Researcher: The target chain ends in a tryptophan, a broad aromatic side chain at a site rich in arginines. The target is a bacterial DUF882 domain-containing protein, and the starting design is a 66-residue minibinder.

Target: MHRRRFDRRTILKAAAGGAFLLLSGNAIPREASAGIVPPGPRGKLSLYHTHTGERLSVAYRDVRGRYDPGAVSALNRILRCHYTGEIAEIDLRVIDFIESVERNLGGGKEIHVVSGYRSPEYNAKLLREGRGVARNSLHLQGKAIDLRIPGIRLDSLREAALRLREGGVGYYPGSGFVHIDSGRFRVW

Starting binder: QFELDFADEDEDELRFLADYLSEKVRKGSRLGARFLRAMLNAKDEESLEEAMDAANEAYYEEYLNQ

Structure prediction before any mutation:
Amino acid sequence: MHRRRFDRRTILKAAAGGAFLLLSGNAIPREASAGIVPPGPRGKLSLYHTHTGERLSVAYRDVRGRYDPGAVSALNRILRCHYTGEIAEIDLRVIDFIESVERNLGGGKEIHVVSGYRSPEYNAKLLREGRGVARNSLHLQGKAIDLRIPGIRLDSLREAALRLREGGVGYYPGSGFVHIDSGRFRVW
Amino acid sequence: QFELDFADEDEDELRFLADYLSEKVRKGSRLGARFLRAMLNAKDEESLEEAMDAANEAYYEEYLNQ
């Protein structure tokens, strides 16, 4: 009941414009490549939350892939809903995703978090204010992080995330962030 | 028509793909037209998701080859 509903045909017809002859074809690539990665480098992150002003620098995952519970708890806290203070368990896959992105951009950079967990109360506030959010978001599930990295162009951040194919990547240059989530690989 | 429980991310993706494919169709892409019609004609969530995934992969492959 609280989920957003809309008529996709209206959206698609408005975007489609002119008439075109349709052809059947099978040229579409259907396979995604997945590599086997050996035990990796130590997982570490330096975060600054743009709304709270809080900073955290932690090593949260060792070279064997084991997570430090204390570091994970600290990550959940800094990534909490800044509006309500509510803490949720952040999906470790999205934490690992942003760590991989930063490491592939050279490492040693502070990630500026714009939004992590978004409580239902905060999401409802943004909806009432016309802020372009939906009632059902991966932020509400602790599966999404909006971020930027000072000194890195936003399109370069997007490209680094896209090349990893570890989840969804959304580009919001007008608001100054890239959205990264642990959902299915997809781009926007 | 059917109603879907779309996340923010799904709606943003759909609009992005529609814009991308419409521009390709305007430039004469028959493959782009096939993707767009698949999304328009999808009859359930699974079919729509498959159509969106195929279109998204086509965008990604083009992006990598710029």
């Amino acid at each position: 009941m609280h989920r957003r509903r809309f008529d996709r045909r209206t959206i698609l017809k408005a975007a489609a414009g002119g008439a075109f002859l349709l052809l059947s074809g099978n040229a579409i690539p259907r396979e995604a490549s997945a590599g086997i990665v050996p035990p990796g480098p130590r997982g570490k992150l330096s975060l600054y939350h743009t709304h709270t002003g809080e900073r955290l620098s932690v090593a949260y995952r060792d070279v064997r892939g084991r997570y430090d519970p204390g570091a994970v708890s600290a990550l959940n806290r800094i990534l909490r809903c800044h509006y309500t203070g509510e803490i949720a368990e952040i999906d470790l896959r999205v934490i690992d995703f942003i760590e991989s992105v930063e490491r592939n951009l050279g490492g040693g950079k502070e990630i500026h978090v714009v939004s992590g967990y978004r409580s239902p109360e905060y999401n409802a506030k943004l909806l009432r204010e016309g802020r372009g959010v939906a009632r059902n978001s991966l932020h509400l599930q602790g599966k999404a992080i909006d971020l930027r990295i000072p000194g890195i162009r936003l399109d370069s951040l997007r490209e680094a995330a896209l090349r990893l194919r570890e989840g969804g990547v959304g580009y919001y240059p007008g608001s100054g962030f890239v959205h990264i989530d642990s959902g299915r690989f997809r781009v926007w | 028509q059917f109603e879907l429980d779309f996340a923010d991310e799904d709606e943003d993706e759909l609009r992005f793909l529609a814009d991308y494919l419409s521009e390709k169709v305007r430039k004469g892409s028959r493959l782009g037209a096939r993707f767009l019609r698949a999304m328009l004609n999808a009859k359930d969530e699974e079919s729509l998701e498959e159509a969106m995934d195929a279109a998204n992969e086509a965008y990604y492959e083009e992006y990598l080859n710029q």

Modeller: Every structure and binding effect here is a computer prediction, not a measurement.

Researcher: Round one changes the binder's Glu49 to Ile, in its third helix. What happens?

Modeller: The predicted effect is positive, making this the current lead. Ile still packs against the target's Arg184 but gives up the salt bridge. The pose shifts, some hydrophobic contacts go, and the binder's Asp10 and Glu13 now pair with Arg184, which may more than compensate.

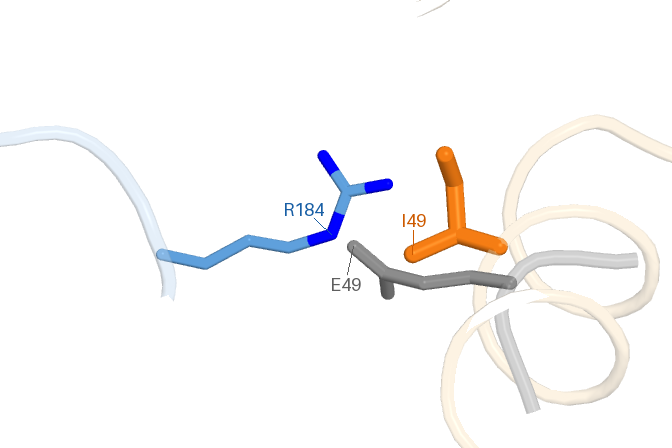
Glu49 to Ile beside Arg184, with the old side chain gray, the new one orange and target residues blue. In every panel, a dashed line is a polar contact in that particular model; some don't hold up in repeat predictions, and the text doesn't count them.

Researcher: And Ala42 to Arg, in a binder loop?

Modeller: That is a large predicted loss, with no reliable pose. Ala42 has no steady contact, so the contacts don't explain it, though added positive charge may suit this arginine-rich target poorly.

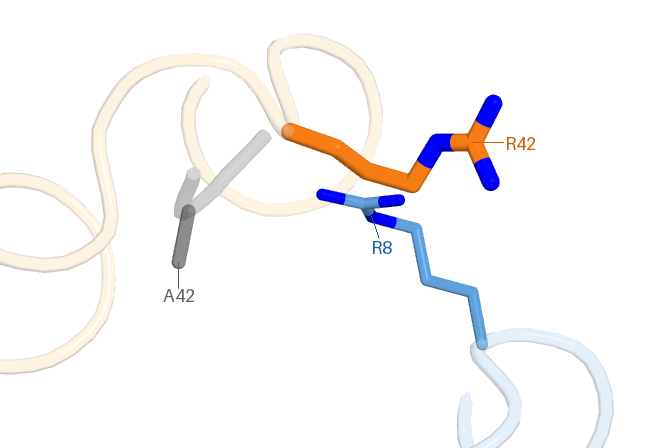
Ala42 to Arg, with the target's Arg8.

Researcher: What about Ala7 to Leu, Asp19 to Tyr and Asn41 to Glu together?

Modeller: The variant is superior by the score and becomes the current lead. In a binder loop, Leu7 keeps alanine's contact with the target's Asn136 and also reaches Leu138, a natural hydrophobic partner. Its neighbor Asp8 gains a hydrogen bond to the target's Arg135 backbone but loses a salt bridge. The other two positions make no steady contact, and no substitution can take sole credit.

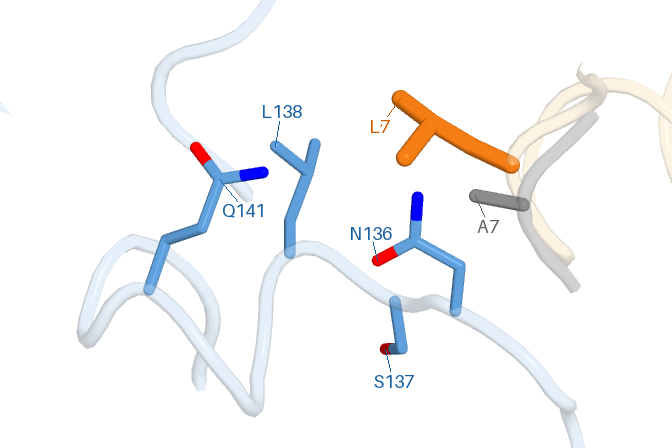
Ala7 to Leu near the target's Asn136, Ser137, Leu138 and Gln141.

Researcher: Next are Asp5 to Glu, Asp8 to Ser and Glu9 to Pro, around the start of the first helix.

Modeller: This is expected to be a much weaker binder, and its placement is uncertain. In the current lead, Asp8 holds the target's Ala134 to Asn136 loop, while Glu9 hydrogen-bonds to the target's Ser137 and Leu138 backbone. Proline's side chain cannot make those bonds, a plausible cause among three changes.

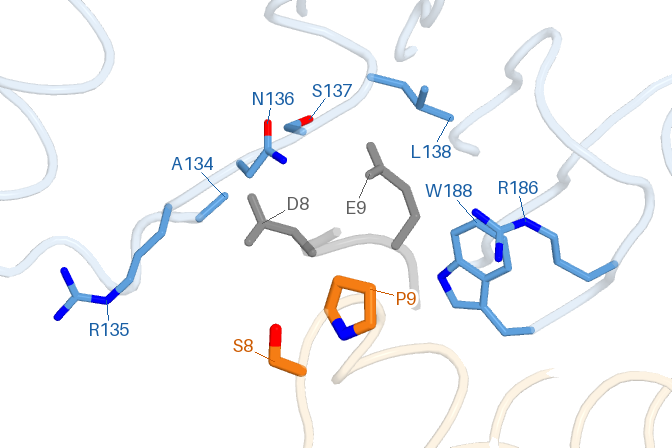
Glu9 to Pro and Asp8 to Ser, with target residues including Asn136, Ser137 and Trp188.

Researcher: How do Asp12 to Tyr, Asp44 to Ile and Tyr59 to Glu fare?

Modeller: They are far inferior by the score, with no trustworthy pose. Asp12, in the first helix, hydrogen-bonds to the target's Tyr172 and rests against its terminal Trp188. Tyr59, in the third, bonds to the target's Arg158 and packs against Val187. Either replacement could be costly, whereas Asp44 has no steady partner.

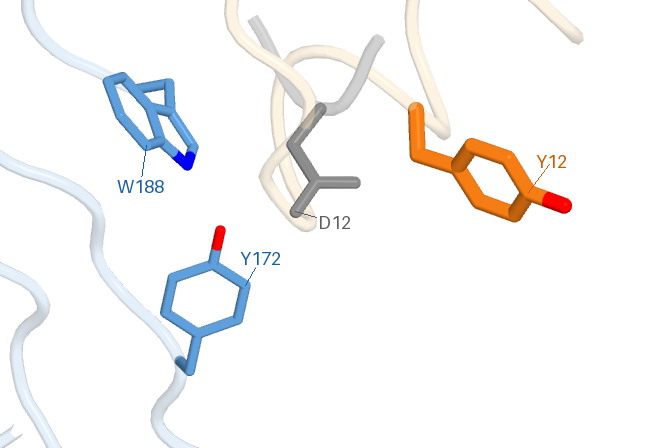
Asp12 to Tyr beside the target's Tyr172 and Trp188.

Researcher: What about Asp12 to Val alone?

Modeller: The predicted effect is strongly negative, again without a dependable pose. Valine cannot accept a hydrogen bond from the target's Tyr172, which suggests that this spot wants a small polar group despite its aromatic surroundings.

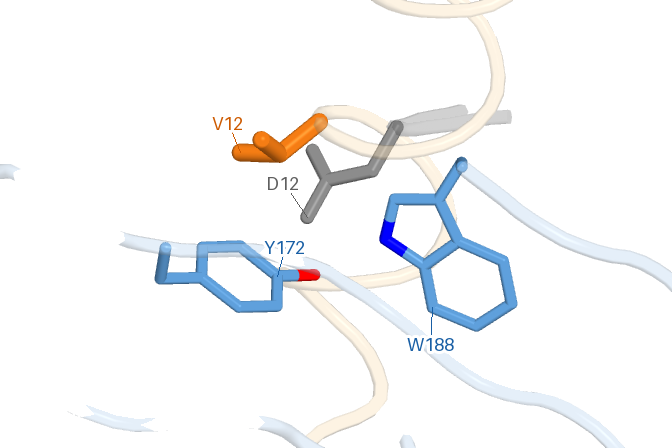
Asp12 to Val beside the target's Tyr172 and Trp188.

Researcher: Then Asp44 to Glu, Glu46 to Asp and Tyr59 to Phe?

Modeller: They bring a large predicted loss. The swapped acids have no steady contact before or after. Phe59 lacks the hydroxyl that bonds to the target's Arg158, and it loses the Val187 packing too. The pose shifts, and the binder's Asn56 lets go of the Val187 backbone. The missing hydroxyl is the likeliest cause, though it isn't isolated.

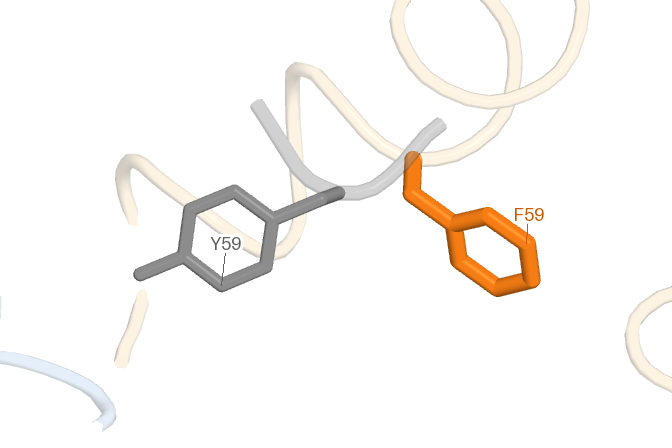
Tyr59 to Phe, with no target residue close enough to draw.

Researcher: And Glu13 to Asp, in the first helix?

Modeller: It is far inferior by the score, and no convincing pose emerges. Glu13 forms salt bridges with the target's Arg184 and Arg186. Keeping the charge is evidently not enough, perhaps because the shorter side chain puts it in an unsuitable place.

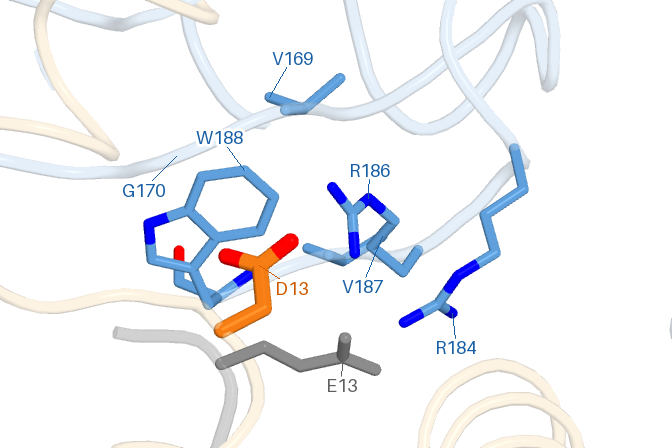
Glu13 to Asp, with target residues including Arg184, Arg186 and Trp188.

Researcher: What follows from Leu7 to Asn, Glu13 to Val and Glu46 to Arg?

Modeller: The variant is expected to be a weaker binder. Asn7 keeps the target's Asn136 but loses Leu138. Val13 packs against the target's Arg186 and Trp188 without salt bridges or any side-chain hydrogen bond, and Arg46 finds no steady partner. The binder's Ile49 also leaves Arg184, so several losses may contribute.

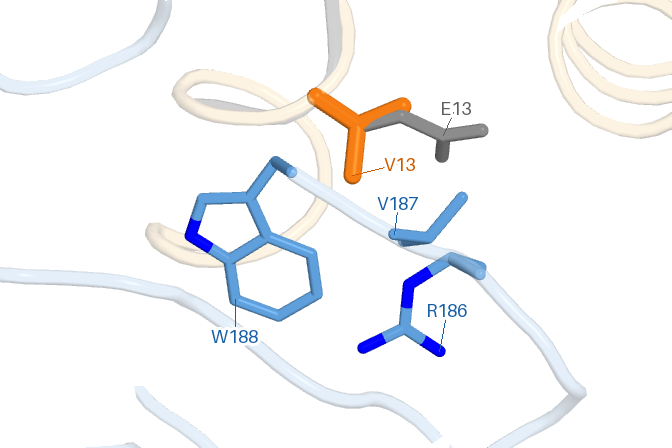
Glu13 to Val near the target's Arg186, Val187 and Trp188.

Researcher: How about Glu9 to Asn, Ile49 to Val and Asn56 to Ser?

Modeller: The predicted loss is large, and the binder cannot be placed reliably. All three shorten a contacting side chain: Glu9 reaches the target's Ser137 and His179, Ile49 its Arg184, and Asn56 its Val187 backbone. Their effects cannot be separated.

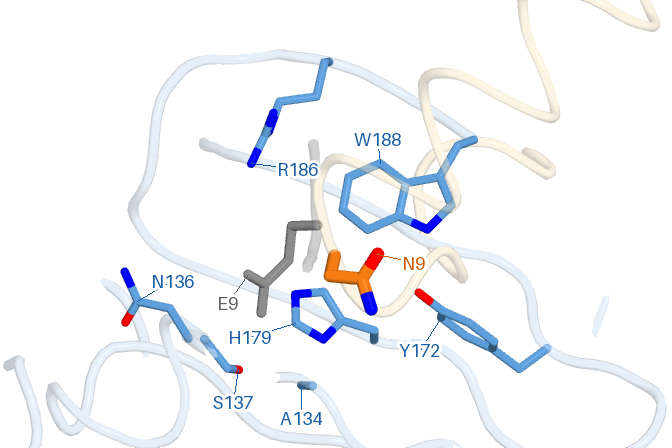
Glu9 to Asn, with target residues including Ser137, His179 and Trp188.

Researcher: And Glu9 to Ala by itself?

Modeller: That is expected to be a far weaker binder, with no settled pose. Alanine can replace neither the hydrogen bonds to the target's Ser137 and Leu138 nor the reach to His179 and Trp188. These apparently outweigh any repulsion between glutamate and the target's nearby Asp181.

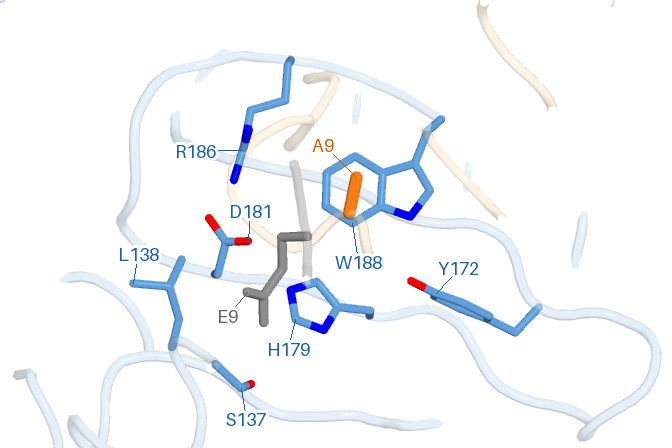
Glu9 to Ala, with target residues including Ser137, Leu138, His179 and Asp181.

Researcher: What do Asp12 to Phe, Glu50 to Met and Asp53 to Val do?

Modeller: Their predicted effect is strongly negative, leaving the pose unresolved. Glu50 has no steady contact, but the other two substitutions remove the groups that bond to the target's Tyr172 and pair with its Arg184. Hydrophobic side chains probably cannot stand in for those.

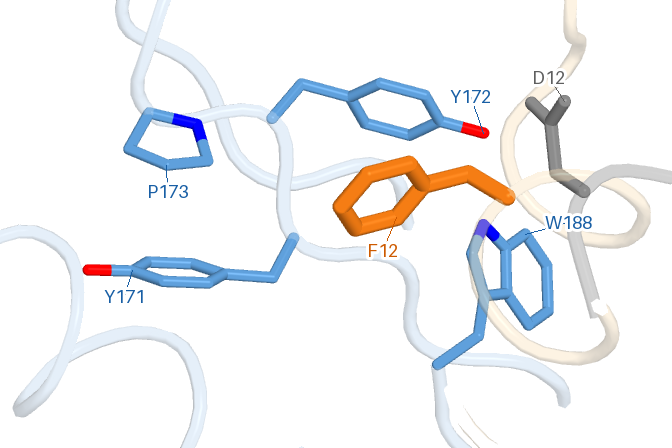
Asp12 to Phe near the target's Tyr171, Tyr172, Pro173 and Trp188.

Researcher: Next come Phe6 to Leu, Glu13 to Asn and Tyr60 to Arg.

Modeller: They give a predicted gain and are carried into the current lead. Position 6 only grazes the target's Asn136 either way. Asn13 trades the salt bridges for a hydrogen bond to the target's Val187 backbone, which its amide can donate and Asp or Val side chains cannot. In the third helix, Arg60 keeps tyrosine's bond to the target's Leu162 backbone, adds one to the Arg163 backbone, and packs against Arg165 and Phe185. Backbone carbonyls suit arginine even among positive neighbors, but the credit cannot be divided.

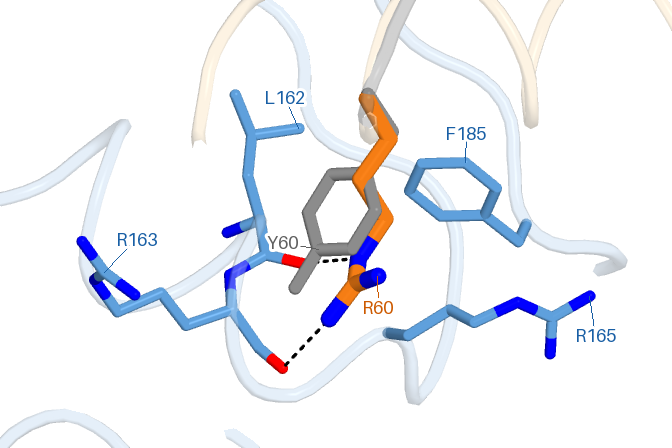
Tyr60 to Arg among the target's Leu162, Arg163, Arg165 and Phe185.

Researcher: What about Leu4 to Glu, Lys24 to Gln and Tyr63 to Phe?

Modeller: These are far inferior by the score, with no credible pose. Leu4 sits in a short binder strand that pairs with the target's Arg4 backbone, and it packs against the target's Phe6, where a charge is probably unwelcome. Tyr63 lies against the target's Ile28, Pro29, Glu159 and Leu162, so its change may matter too. Lys24 has no steady contact.

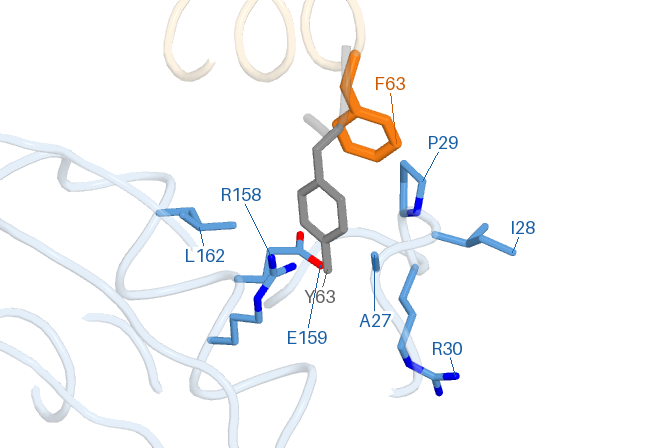
Tyr63 to Phe, with target residues including Ile28, Pro29, Glu159 and Leu162.

Researcher: And Asp12 to Ala, Glu45 to Pro and Tyr59 to Phe?

Modeller: The result is a large predicted loss. Ala12 still touches the target's Trp188 but loses the Tyr172 bond, while Phe59 loses the bonds to its Arg158 and Ala27 backbone. The pose shifts, and the binder's Asn56 and Tyr63 shed contacts too. Position 45 has no steady partner, though proline could disturb its helix.

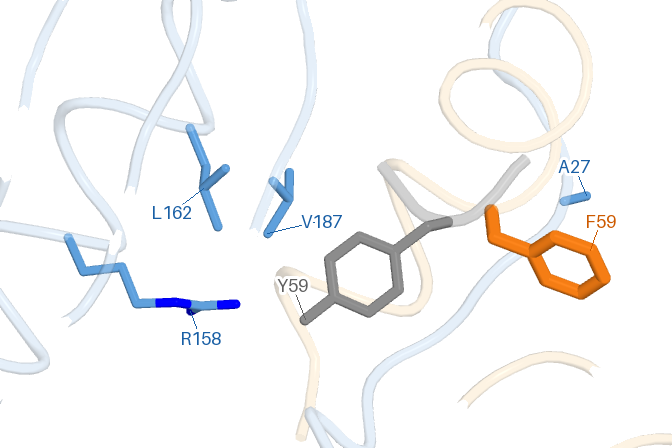
Tyr59 to Phe near the target's Ala27, Arg158, Leu162 and Val187.

Researcher: Which design is best overall?

Modeller: The one from round thirteen, far superior to the start by the score and with a confidently predicted interface. It carries Phe6 to Leu, Ala7 to Leu, Glu13 to Asn, Asp19 to Tyr, Asn41 to Glu, Glu49 to Ile and Tyr60 to Arg.

Final binder: QFELDLLDEDEDNLRFLAYYLSEKVRKGSRLGARFLRAMLEAKDEESLIEAMDAANEAYREEYLNQ

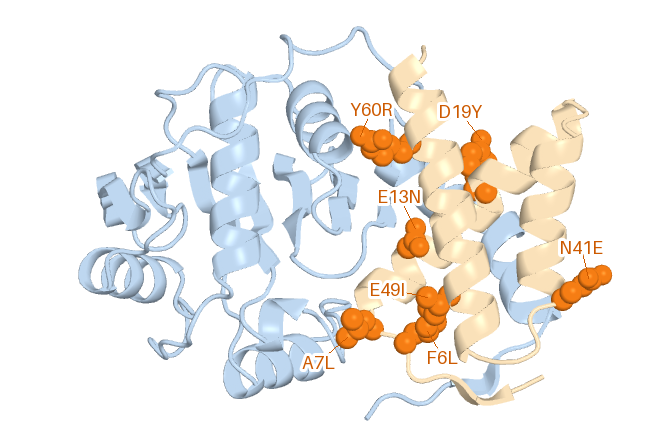
The final complex, with the target pale blue, the binder pale orange and side chains that differ from the start as orange spheres.

Researcher: So what does this target want from a binder?

Modeller: The predictions favor Glu9 and Asp12 on either side of the target's Trp188, hydrogen-bonding to its Ser137 and Tyr172, and Ile49 against its Arg184. They also favor retaining the acids Asp10 and Asp53 near that arginine. Evidence from combined substitutions supports Tyr59 with its hydroxyl, Asn13, Asn56 and Arg60 bonding to the target backbone, and leucines at binder positions 4 and 7 for hydrophobic packing. They argue against shortening Glu9, putting a hydrophobic side chain at 12, or placing Asp at 13 or Arg at 42.